Q: Which surface of the target does the binder cover?

A: The target is the bacterial 3-deoxy-D-manno-octulosonate 8-phosphate phosphatase KdsC. The minibinder lies along an exposed strand edge and reaches the helices on either side. All structures and outcomes here are computed, and none is measured.

Q: The target sequence is: MTHPHHPPAGRALGDEEFERRARDLRWLLTDVDGVLTDGAMLYGPAGEEMKRFHVRDGLALKLARSTGLRVGLLSARGNRAVEIRARELGLDRLMLGQRDKVGALEALLGEEGISAGQIAYLGDDLPDLGVLGRVGLAFCPADAAAEVCEVAHRVLTTLGGHGAAREAVELILKARGQWRSAVEPFYQRKDPS

The starting binder is: MYYIVRAKEKNGYIAKLGYLENEDGSKTYILRLSYKTEDGLEVTPFLKSNASEEDFEELLKEL

Predicted complex (target, then binder):
């Protein structure tokens, strides 16, 4: 049941193809605003830009890294809150102020010696279209722009800033057969981070 | 293919000028600035597409 509740992904994949692409991934890249946040712009009294992140996304990004995936943020904006979040989560790459997101993607691919097919990307708005169209697995939150949904392989059921990155990570790790082992330490009273 | 042409470290930053080879044989130059935090996170606070060697030198002066 996809039509009554959520727009279908414009490039939806069958389960077997999704699993094949998930197994090939080496990197998870995500936009920040509208994916890890709800897109709200919050300013403090000194003009500092504030962000509201979701704790479930944070744990999910750490779990993705625990399986050997590299994790990075790709943002057209820059601020200290994003840097703080990336550092506390132990992420691999933080790309801020990247107005040419396709150029940033291409530089990463060349430096890492990988192809776009080995990238999963989460984006929500028009600046993400170029990257979404190139990567092996393209995700967007439920409240993404219509044009973004049209190029996505999966439209998530979760809104940006409300656990969307968590949903994407769960889908990826389950498709890779790695979700159960990634969460096993929590049943054993161990912190996997 | 992405190729790094120039790289220079100054005051804890690494500036790189590289290019992508396009299908028609032309090159798109990309200037990037990065640094690493103590815990190993690589931060790229700046990227300019269609950059030149002059842009690279000007960036270095600002560091």

How do I tell their residues apart?

A: The binder has 63 residues, and every target residue we discuss has a higher number.

Q: The first round changes Y to K at position 2, I to N at 30 and Y to L at 35. Y2 touches target A107, G110 and E111, I30 touches G103, and Y35 hydrogen-bonds to E83. Is this a better binder?

A: No, it is predicted to be far poorer, with no reliable pose. Lost helix packing may be responsible, but no single change can be blamed.

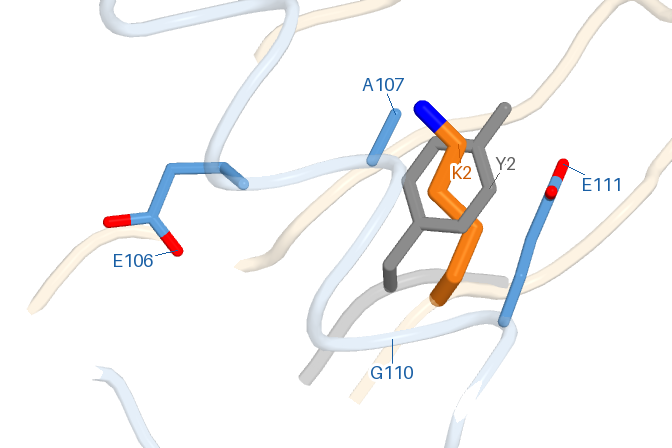
Y to K at position 2, overlaid on the earlier pose near E106, A107, G110 and E111, with the old side chain gray, the new orange and target residues blue. These views use one predicted model apiece and draw its polar contacts as dashes; only those that persist from model to model count as bonds in the text.

Q: Next come L to F at position 20 and L to H at 41. L20 rests on target E106, while L41 nestles among A86, R87 and L91 through L94. Is this variant preferred?

A: No, the running best is expected to bind far better. The variant finds no dependable placement, perhaps because polar histidine suits that partly hydrophobic pocket poorly.

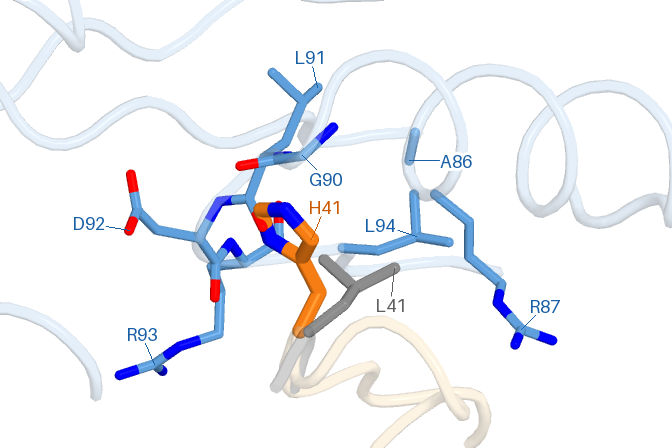
L to H at position 41, overlaid on the earlier pose among A86, R87 and G90 through L94.

Q: What about L to F at position 20 with R to T at 32? L20 touches target E106. R32 touches A107 and pairs with E111, close to R93. Is affinity lost?

A: No, predicted affinity rises greatly, making this the running best. F20 still meets E106, T32 only grazes E111, and binder T44 gains a hydrogen bond to R93. Removing a positive charge near R93 plausibly helps, though the larger ring may contribute.

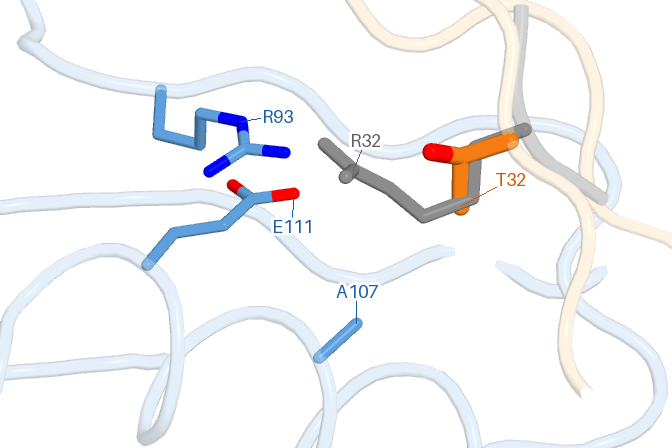
R to T at position 32, beside R93, A107 and E111.

Q: Take F to L at position 20 and E to D at 42. F20 touches target E106. E42 makes backbone bonds with D92 and L94 and a salt bridge with R93. Is association disrupted?

A: Yes, it weakens in the model. Both replacements keep those contacts, but binder Y2, L47 and S49 each lose some packing. The shorter side chains may seat the binder differently.

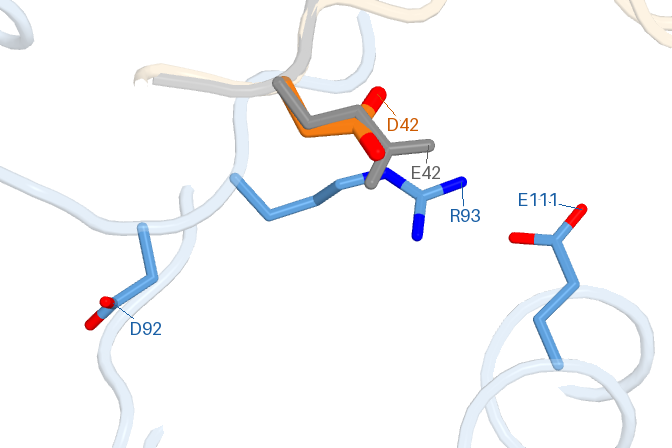
E to D at position 42, beside D92, R93 and E111.

Q: Now I to Y at position 30, L to A at 33 and E to I at 42. I30 touches target G103, L33 has no steady contact, and E42 pairs with R93 near E111. Is the target held more firmly?

A: Yes, more firmly by prediction, and all three carry forward. Y30 adds E106, and A33 stays off the target. I42 keeps the backbone bonds and lies against R93 without a salt bridge. Binder F20 reaches L109 and G110, and T32 hydrogen-bonds to E111. Broader helix coverage may explain the gain.

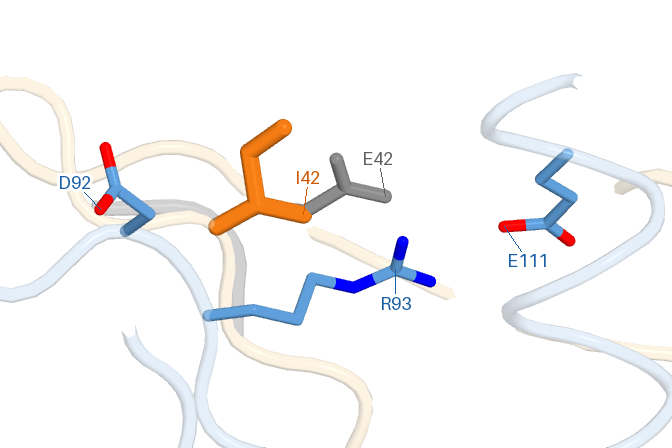
E to I at position 42, beside D92, R93 and E111.

Q: Consider T to E at position 37 and T to F at 44. T37 touches target R87. T44 hydrogen-bonds to R93, rests on M95 and pairs its backbone with L94 and L96. Does that make a better binder?

A: No, a far poorer one is predicted, with no trustworthy pose. A bulky ring at 44 could crowd the paired strands, though E37 may also matter.

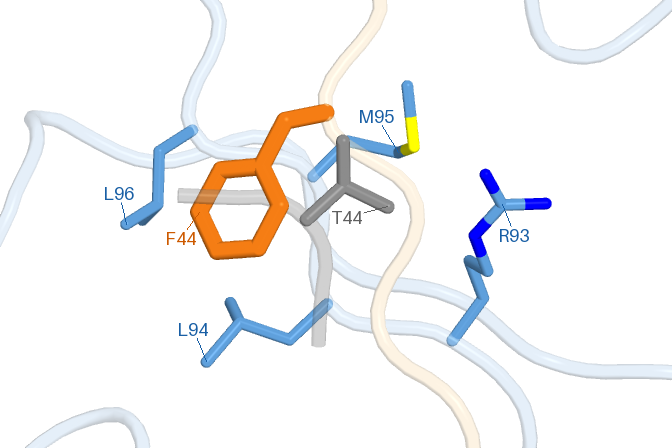
T to F at position 44, overlaid on the earlier pose beside R93 through L96.

Q: Suppose T goes to K at position 32, Y to H at 35 and D to E at 39. The originals hydrogen-bond to target E111, hydrogen-bond to E83 and pair with R87, respectively. Would this be preferred?

A: No, the running best is predicted to bind far better. E39 keeps its salt bridge, but H35 leaves E83. K32 pairs with E111 yet puts positive charge back near R93, which loses its bond to binder T44. That echoes the original arginine and suggests repulsion.

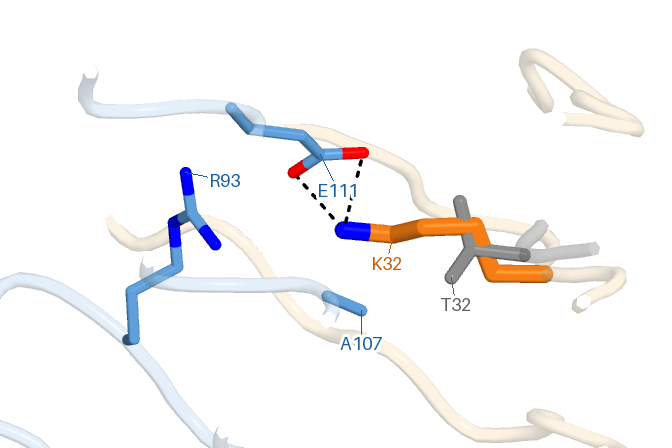
T to K at position 32, beside R93, A107 and E111.

Q: And K to L at position 16 with I to E at 42? K16 touches target E111, and I42 lies against R93. Does affinity fall?

A: No, computed affinity is about the same, and the running best stays. L16 still touches E111. E42 regains the R93 salt bridge but approaches negative E111 and E112, so the effects may cancel.

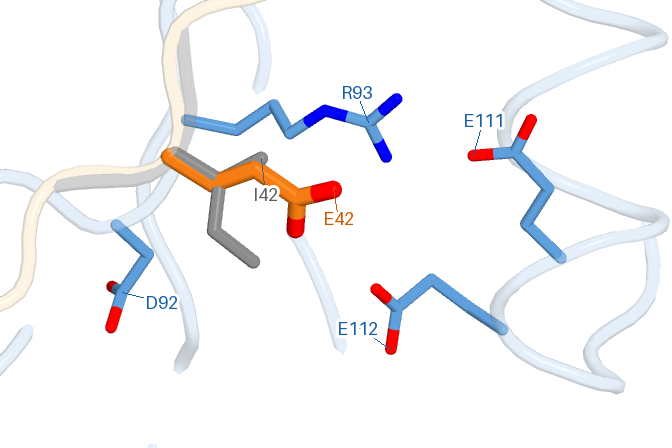
I to E at position 42, beside D92, R93, E111 and E112.

Q: Then A to I at position 7 and F to Y at 20. A7 has no steady contact, while F20 covers target E106, L109 and G110. Does this disrupt association?

A: No, modelled association improves, and this becomes the running best. Y20 hydrogen-bonds to the backbone of E106 and G110, and binder V43 adds L96. The hydroxyl probably anchors the ring, although I7, still off the target, could help indirectly.

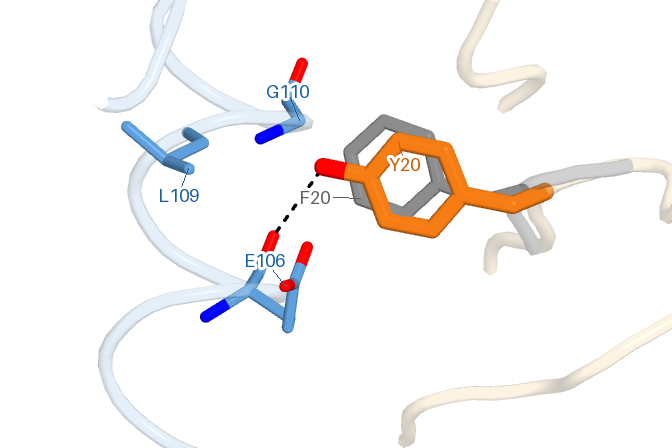
F to Y at position 20, beside E106, L109 and G110.

Q: How about L to K at position 41 and L to V at 47? L41 fills the pocket by target A86 and L94, and L47 touches G103 and A104. Is the hold firmer?

A: No, it is predicted to be far looser, and the placement is uncertain. Burying lysine near R87 and R93 is probably costly, and the shorter valine may lose packing.

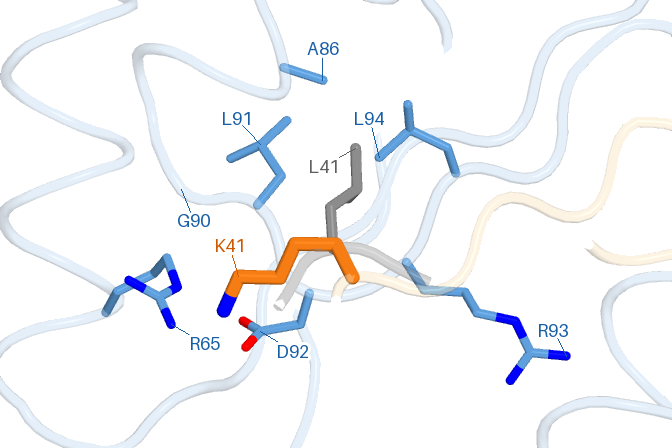
L to K at position 41, with R65, A86 and G90 through L94.

Q: Next, Y to F at position 35 and F to Y at 46. Y35 hydrogen-bonds to target E83, and F46 just brushes Q98. Is the binder better?

A: No, the predictions put them on par, so neither change is kept. F35 loses E83, and Y46 remains peripheral. That hydrogen bond seems dispensable.

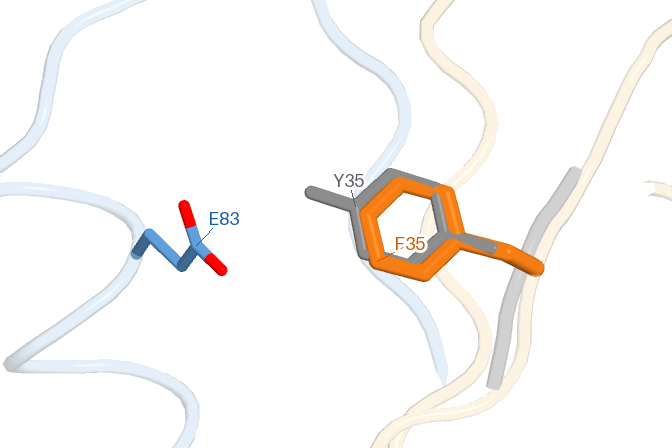
Y to F at position 35, near E83.

Q: Take Y to N at position 20 and L to D at 41. Y20 bonds to the target backbone at E106 and G110, and L41 occupies its pocket. Is this preferred?

A: No, the running best is expected to bind far better, and no convincing pose emerges. Asparagine probably falls short of the helix, while aspartate would bring charge into the pocket.

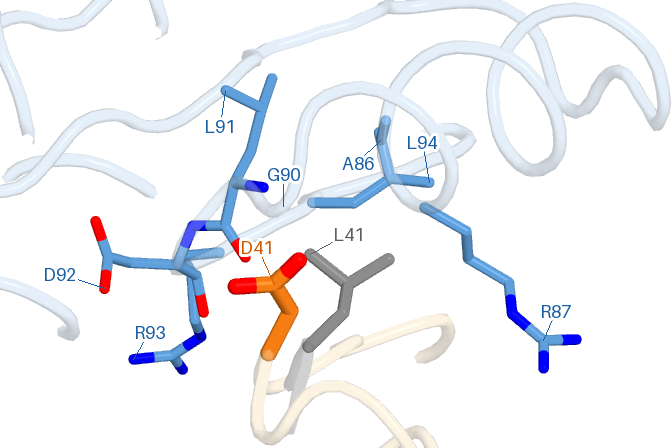
L to D at position 41, overlaid on the earlier pose among A86, R87 and G90 through L94.

Q: Now L to I at position 41, T to G at 44 and F to T at 46. L41 sits in the pocket, T44 grips the target strand, and F46 skims Q98. Is affinity lost?

A: Yes, a large loss is predicted. I41 misses L91 and D92, G44 gives up M95, L96 and Q98, and T46 has no steady contact. Altered branching and a flexible glycine may both loosen the strand pairing.

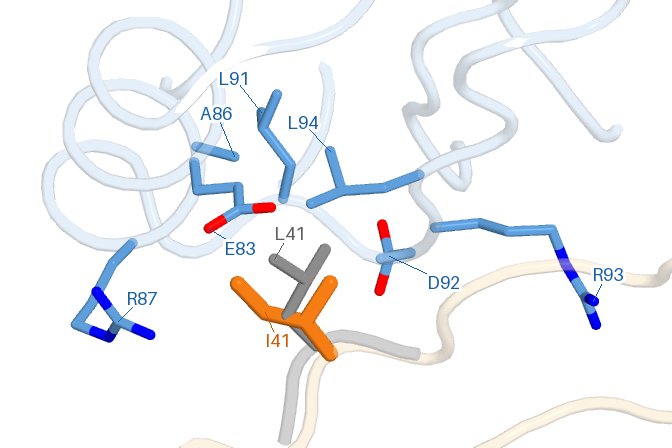
L to I at position 41, with E83, A86, R87 and L91 through L94.

Q: What of Y to I at position 20 and I to L at 42? Y20 bonds to target E106 and G110, and I42 lies against R93. Is association disrupted?

A: Yes, it is computed to weaken. L42 keeps the same contacts, but I20 hardly reaches E106. Losing the tyrosine's hydrogen bonds is the likelier cause.

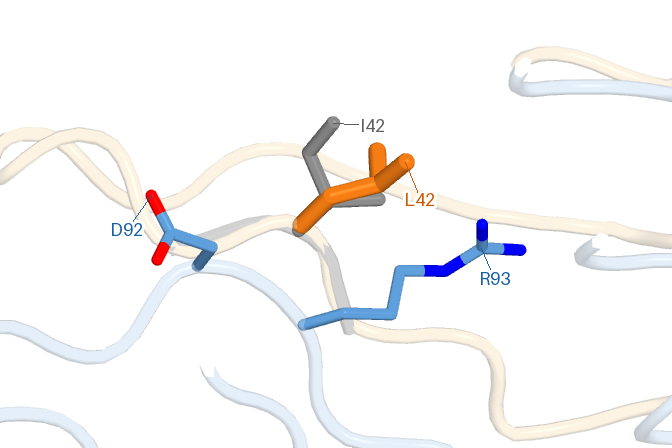
I to L at position 42, beside D92 and R93.

Q: Consider Y to D at position 20, Y to V at 30 and L to T at 47. Y20 bonds to target E106 and G110, Y30 covers G103, E106 and A107, and L47 touches G103 and A104. Is the target bound more firmly?

A: No, far less firmly in the model. D20 loses steady contact, and V30 keeps only A107. T47 retains its packing and adds a hydrogen bond to Q98, apparently too little to offset the missing rings.

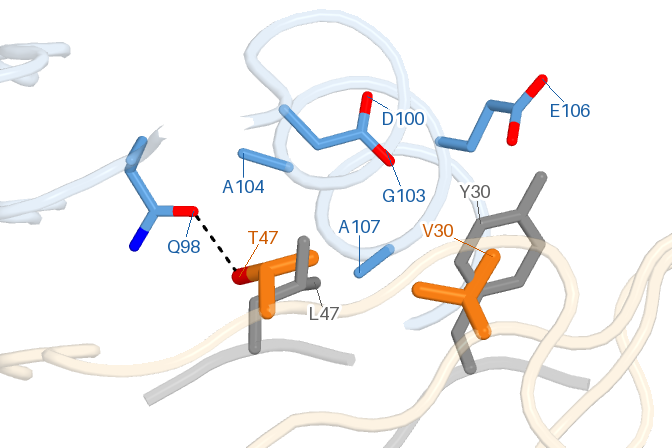
L to T at position 47 and Y to V at 30, with Q98, D100, G103, A104, E106 and A107.

Q: Which design is best overall?

A: The one from round nine, predicted to bind far better than the start. It carries I7, Y20, Y30, T32, A33 and I42.

Its sequence is: MYYIVRIKEKNGYIAKLGYYENEDGSKTYYLTASYKTEDGLIVTPFLKSNASEEDFEELLKEL

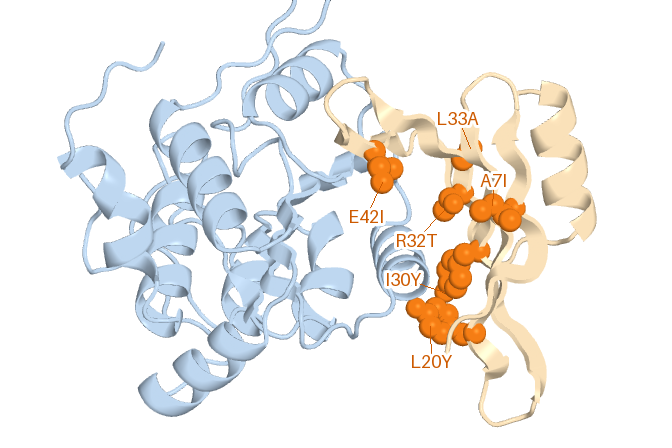
The final complex, with the target pale blue, the binder pale orange and side chains that differ from the start as orange spheres.

Q: So what does this target want?

A: The predictions favor a binder strand paired with target D92, L94 and L96, with leucine in the pocket at binder position 41 and threonine at 44. Position 42 accepts isoleucine or glutamate. Tyrosines at 20 and 30 suit the helix from target G103 to G110, and small, neutral threonine at 32 fits near R93 and E111.

They disfavor positive charge at 32, polar or charged residues at 41, a bulky ring or glycine at 44, and small side chains at 20. Because every round combines changes, each preference remains an inference.